# Recognition of a DUF3846 domain by a minibinder

An arginine on a loop of the target, a DUF3846 domain-containing protein from Cyanobacteriota, places a positive charge beside a patch of isoleucine, leucine and alanine side chains. A 63-residue minibinder covers both the charge and the patch.

Target sequence: MLYALINSTGIHRLEVEEKLELADLQNRVGIAGEPAFIEYVRNQFPEPAIDLICDEEFLYKELPLTCITRRSIALGGQVIATACTDDGETIGLTEAQFQLVATNLIIASRI

Starting binder sequence: QEWVIQQGNSEEDADLLEKMLKEKNPALMALLKQMGVSEEDFLKELEKAKKEGSSTMHFVAQN

Co-folded model of the target and the binder:
């Protein structure tokens, strides 16, 4: 399954054999081995099935800003882009959806 | 320290960032503090990128 990972080094392909479950998302969004409570940020792309997942407390924790959406939503820390089924299930991205994420985010990276 | 901001659409995204700067968006203000870049320098680079049609902005922190 394909996901997008946005972090301080840019946007990355995250390819895994099995669907990421809630605990997997919390661990990957978390920092220093501490899982985070996550927030779903919906409707940020021309395709409404694409969601962004981030640490819900990234502002309070002062996590580094990593991306900004076209709806003026600034997100910090490690951010995961996923697709969503009609039933609300989080699933992997198609290649076309990955490209939409890559071209419809403002990405901040450190060199 | 060097930072890069990549814009998917250089004009639309530059206008968005300019609006966020004028409104003192808390997350953008935190980013500028983290980068060590003043609001004036950020706006200057943003206007430069907008004029040149550049999809990237480069910043060198003042340290």
């Amino acid at each position: 399954m394909l996901y997008a990972l946005i972090n301080s080094t840019g946007i990355h392909r995250l390819e895994v054999e099995e669907k990421l479950e809630l605990a997997d998302l919390q661990n990957r969004v978390g920092i220093a081995g501490e899982p985070a409570f996550i927030e779903y940020v919906r409707n940020q792309f021309p395709e409404p099935a694409i969601d962004l997942i981030c640490d819900e407390e990234f502002l309070y924790k002062e996590l580094p800003l990593t991306c900004i959406t076209r709806r003026s939503i600034a997100l910090g820390g490690q951010v995961i882009a996923t697709a969503c089924t009609d039933d609300g299930e989080t699933i992997g991205l198609t290649e076309a959806q990955f490209q939409l994420v890559a071209t419809n985010l403002i990405i901040a990276s450190r060199i | 320290q060097e930072w890069v901001i990549q814009q998917g659409n250089s004009e639309e995204d530059a206008d968005l960032l300019e609006k966020m700067l004028k409104e003192k968006n808390p997350a953008l203000m935190a980013l500028l503090k983290q980068m060590g870049v003043s609001e004036e320098d950020f706006l200057k680079e943003l206007e430069k990128a907008k004029k040149e049609g550049s999809s990237t902005m480069h910043f060198v922190a003042q340290n």

The binder's first strand pairs with the target's backbone at I107, S109 and I111. Its first helix offers E12 and D13 to the loop arginine, R70, while its second helix lies against target P64, L65 and A74. All structures are computed, and calculation rather than experiment decides whether a mutation strengthens binding, weakens it or leaves it alone. Each variant is compared with the parent sequence, the best design up to that point, and replaces it only by outranking it.

## Q34H

Q34H is predicted to diminish binding. Glutamine and histidine both rest against target P64 from the binder's second helix, so the contacts do not explain the difference. The rigid ring may adapt less readily to this target loop.

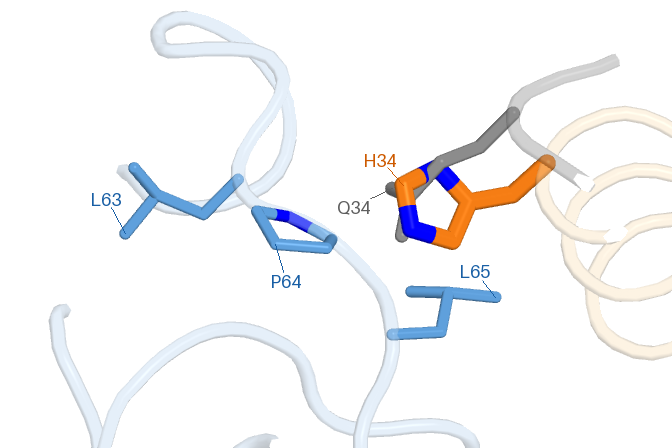
Q34H beside target L63, P64 and L65, with the old side chain gray, the new one orange and target residues blue. In every panel, a dashed line is a polar contact in that particular model; the text counts only contacts that most of the models share.

## I5R and L31S

With I5R and L31S, the modelled interaction gets far weaker. Arginine in the first strand gives up isoleucine's contact with target A108, while serine in the second helix still meets target L65 but offers little nonpolar surface. The binder shifts, losing the backbone hydrogen bond from E2 to target I111 and the contacts of W3 with target S109 and R110. Either mutation could be responsible.

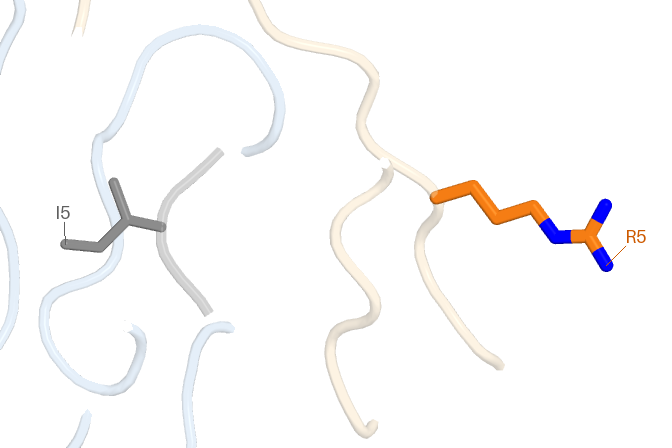
I5R, with the old binder laid onto the new pose.

## S10P

The S10P variant is predicted to bind far better and becomes the parent sequence. Neither residue keeps up a contact with the target, so the benefit is presumably indirect. Proline restricts the backbone and often suits the start of a helix, and here it may help set the first helix in place.

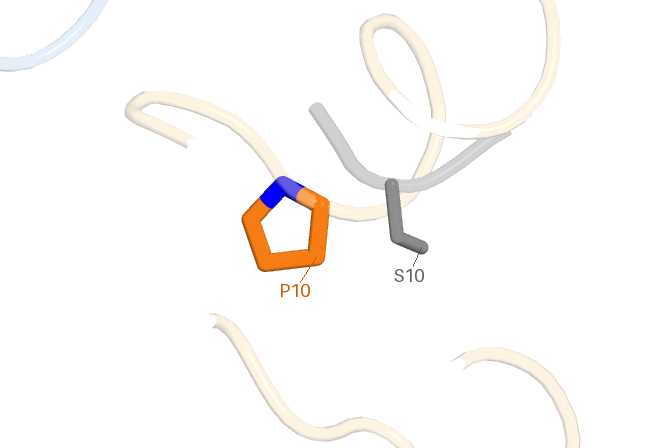
S10P, with no target residue near enough to be drawn.

## L17Y and L31I

Together, L17Y and L31I are far inferior by the score. Tyrosine in the first helix retains the contact with target I106, and isoleucine adds target I68 to leucine's partners, L65 and A108. Elsewhere, binder G8 loses its backbone hydrogen bond to target L105, and binder D13 and M20 part from target I106 and S72, respectively. The larger ring or the altered branching may disturb how the helices sit.

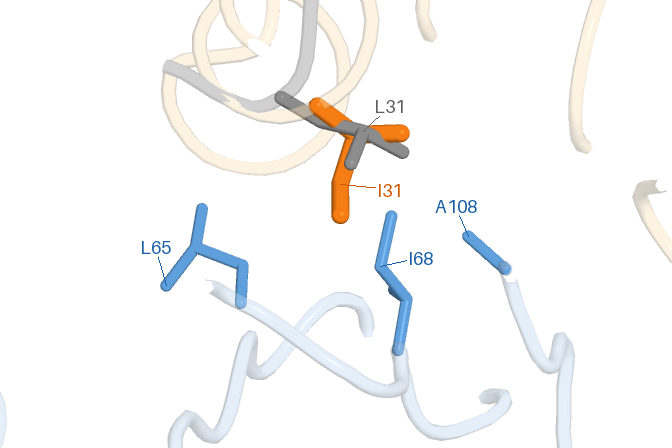
L31I among target L65, I68 and A108.

## D13F and A30V

Combining D13F with A30V is predicted to diminish binding sharply. Phenylalanine spreads over target R70, N104, L105 and I106, and valine in the second helix firms up a marginal contact with target L65. The added packing apparently fails to offset other changes, which include the loss of aspartate's salt bridge to R70 and of the bond from binder G8 to L105.

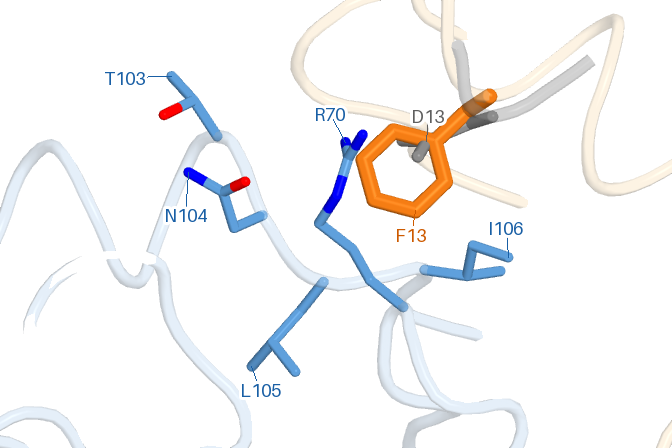
D13F with target R70 and T103 through I106.

## G8A and D13K

The modelled interaction gets much weaker with G8A and D13K. Alanine, in the loop after the first strand, leans on target T103 in place of glycine's backbone bond to L105. Lysine hydrogen-bonds to the T103 backbone and lies along target N104 and I106, but it replaces a salt bridge with a like charge near target R70. Repulsion and a less pliable loop are both plausible costs.

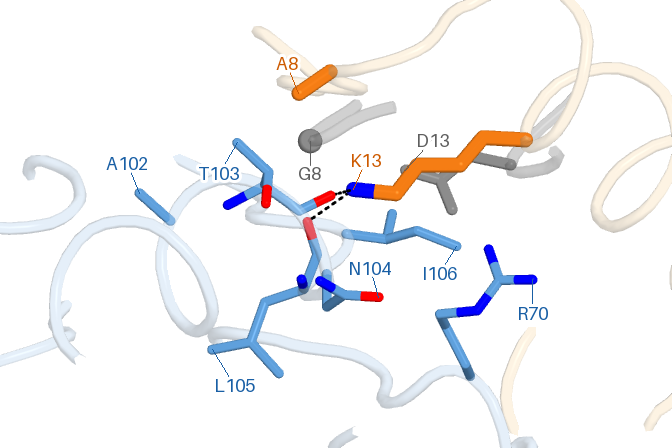
G8A and D13K near target R70 and A102 through I106.

## D13P and A30E

A variant carrying D13P and A30E is predicted to bind far worse. Proline only grazes target T103, abandoning R70 and I106, while glutamate settles against target L65. Binder I5 also leaves target A108, and binder G8 loses its bond to target L105. Proline at this position, further into the helix than P10, may distort the backbone, although its effect is not isolated.

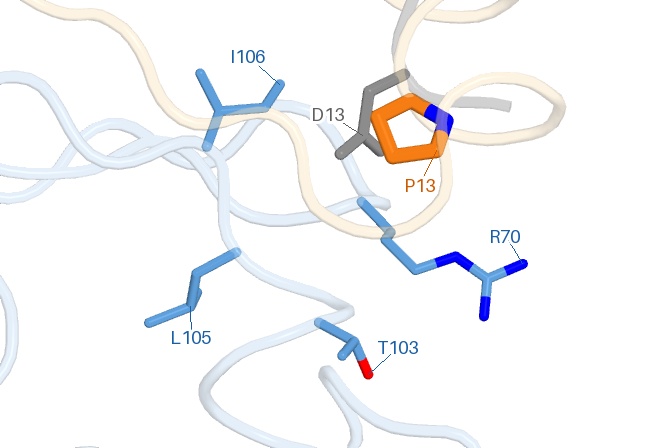
D13P with target R70, T103, L105 and I106.

## V4Q and G8S

By the score, V4Q with G8S is greatly inferior. Glutamine preserves valine's strand pairing with target S109 and its contact with I111. Serine trades glycine's backbone-to-backbone bond for hydrogen bonds to the main chain of target T103, N104 and L105. The contacts give no clear reason for the decline, though valine's preference for strands or glycine's freedom to turn may matter.

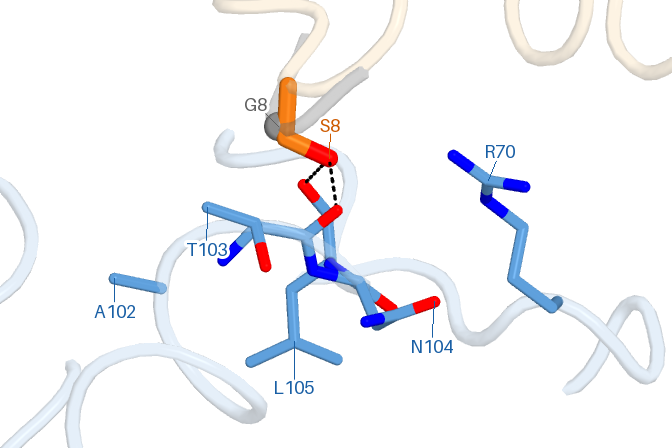
G8S beside target R70 and A102 through L105.

## D13V

On its own, D13V makes the modelled interaction much weaker. Valine still meets target I106 but cannot form the salt bridge to R70, and binder I5 and G8 lose their hold on target A108 and L105. Valine branches close to the backbone and fits helices poorly, so shape may contribute along with the missing charge.

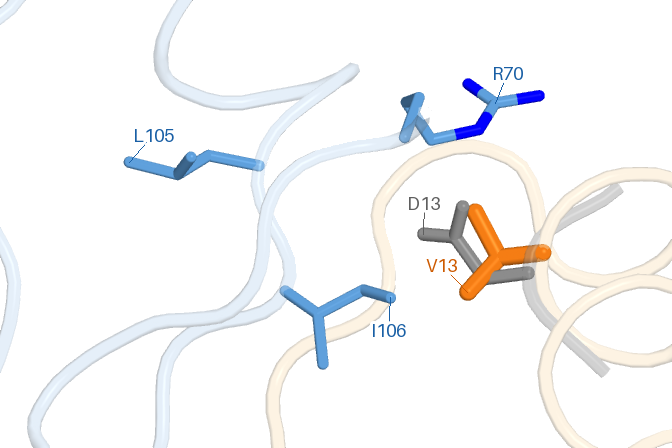
D13V with target R70, L105 and I106.

## E18D

E18D leaves predicted binding about the same, and the parent sequence keeps its glutamate. This first-helix position has no lasting target contact with either residue, and the mutation conserves the negative charge.

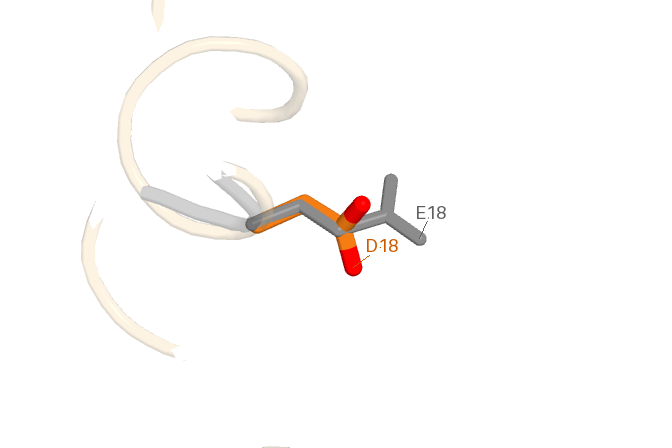
E18D, with no target residue close enough to show.

## Q7M and D13L

Q7M and D13L together are predicted to boost binding, and both join P10 in the parent sequence. Methionine in the first strand, like glutamine, merely brushes target L105. Leucine keeps the contact with target I106 while giving up the salt bridge to R70, which is therefore dispensable in this setting. Leucine suits a helix better than valine and is smaller than phenylalanine, which may explain its different showing, but neither mutation can be credited alone.

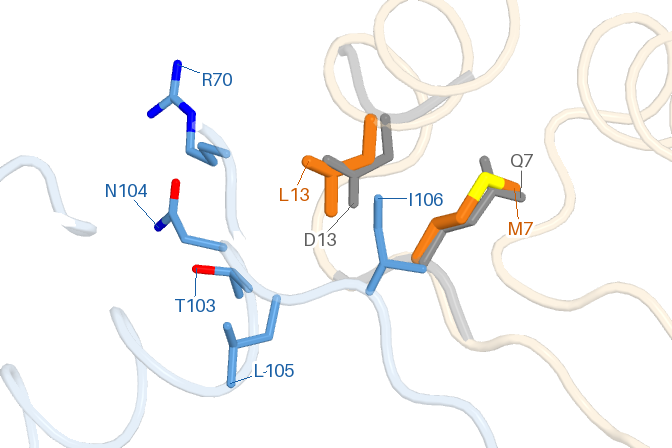
Q7M and D13L near target R70 and T103 through I106.

## A61G

A61G is superior by the score and is carried forward. The position lies in the binder's second strand, where neither alanine nor glycine consistently reaches the target, so its contacts leave the gain unexplained.

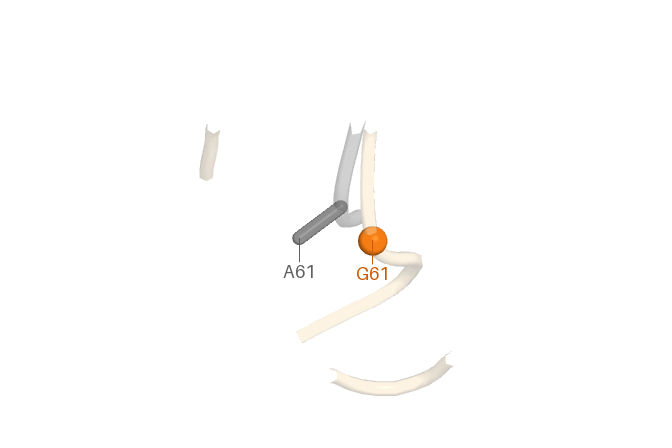
A61G, with no target residue within drawing range.

## L31R

The L31R variant is predicted to bind much worse. Leucine sits among target L65, I68 and A108. Arginine retains L65 but leaves the other two, reaching instead to target F58 and hydrogen-bonding to the L63 backbone. Binder G8 regains its bond to target L105, which the parent sequence now lacks, but binder Q1, N9 and L13 lose packing against target R110, T103 and N104. A long, charged side chain appears to be a poor substitute in this hydrophobic cluster.

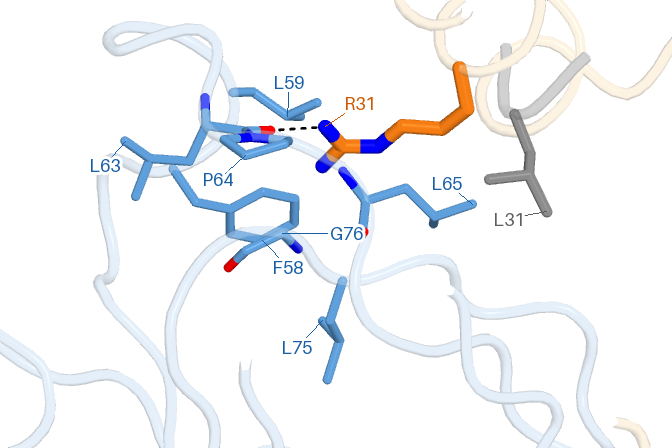
L31R with target residues including F58, L63, P64 and L65.

## Q34N

Q34N weakens the modelled interaction. In the current parent sequence, glutamine lies against target P64 and L65 and hydrogen-bonds to the L65 backbone. Asparagine carries the same amide on a shorter stem and only skims P64, suggesting that reach matters here.

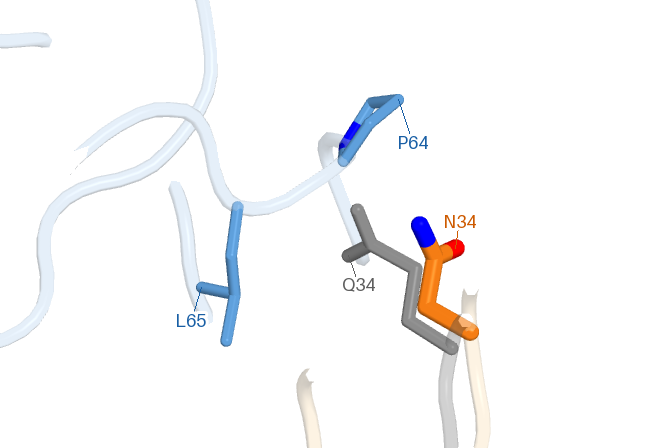
Q34N beside target P64 and L65.

## E12D

Predicted binding is essentially unchanged by E12D, which is not retained. Both acids form the salt bridge from the first helix to target R70, whose flexible side chain probably accommodates the difference in length. The bond from binder G8 to target L105 returns without evident benefit.

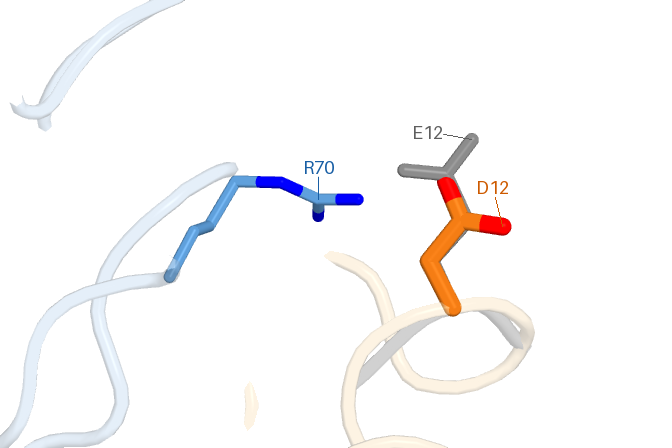
E12D with target R70.

## N25F

N25F is about level with the parent sequence by the score, so asparagine stays. In the loop between the first and second helices, phenylalanine turns a glancing contact with target S72 into fuller packing. A small, polar serine may offer the ring little hydrophobic reward.

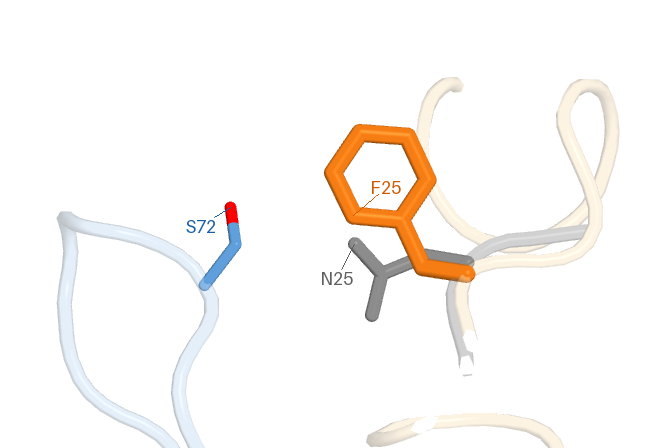
N25F next to target S72.

## L28M and L31G

The pairing of L28M and L31G is predicted to diminish binding greatly. In the second helix, methionine loses leucine's faint contact with target I68, while glycine gives up I68 and A108 and scarcely reaches L65. Binder N9, A27 and Q34 also lose packing against target T103, A74 and L65, although binder G8 recovers its bond to target L105. An emptied hydrophobic cluster is a likely cost, but L28M may contribute.

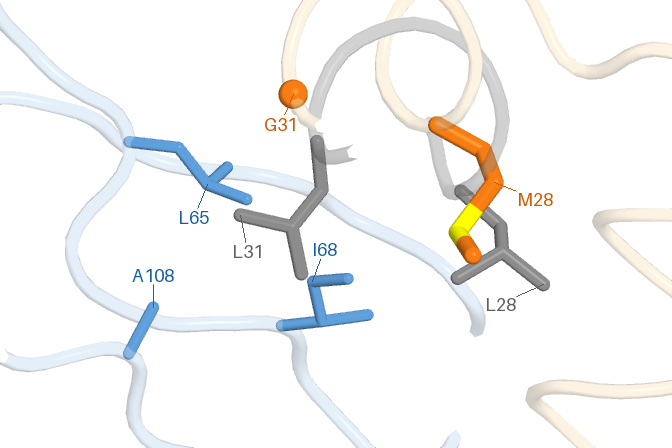
L28M and L31G with target L65, I68 and A108.

## What the target asks of a binder

The best design combines Q7M, S10P, D13L and A61G. It is predicted to bind far better than the start, and its interface is modelled with confidence.

Final binder sequence: QEWVIQMGNPEELADLLEKMLKEKNPALMALLKQMGVSEEDFLKELEKAKKEGSSTMHFVGQN

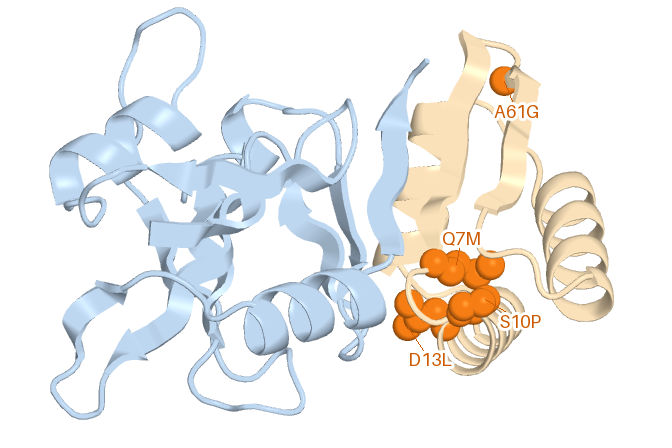
The final complex, with the target pale blue, the binder pale orange and side chains that differ from the start as orange spheres.

The predictions favor a binder strand that pairs through the backbones of E2, V4 and Q6 with target I111, S109 and I107, and carries nonpolar side chains at positions 3 to 5. Binder L13, L17, M20, A27 and L31 cover the neighboring hydrophobic surface. Leucine is preferred at position 31, where every variant with a replacement ranks far lower, though only arginine is tested alone. Position 34 favors glutamine, which can reach the target backbone, over histidine or asparagine, and either acid at position 12 serves target R70.

Away from direct contact, the predictions favor proline at binder position 10 and glycine at 61. Position 13 accepts aspartate or, alongside M7, leucine. They disfavor valine there, as well as the combinations that place phenylalanine, lysine or proline at 13 or replace V4, I5, G8 or L17. Several of these variants add contacts and still rank far lower, so extra contact alone is a poor guide to predicted binding at this site.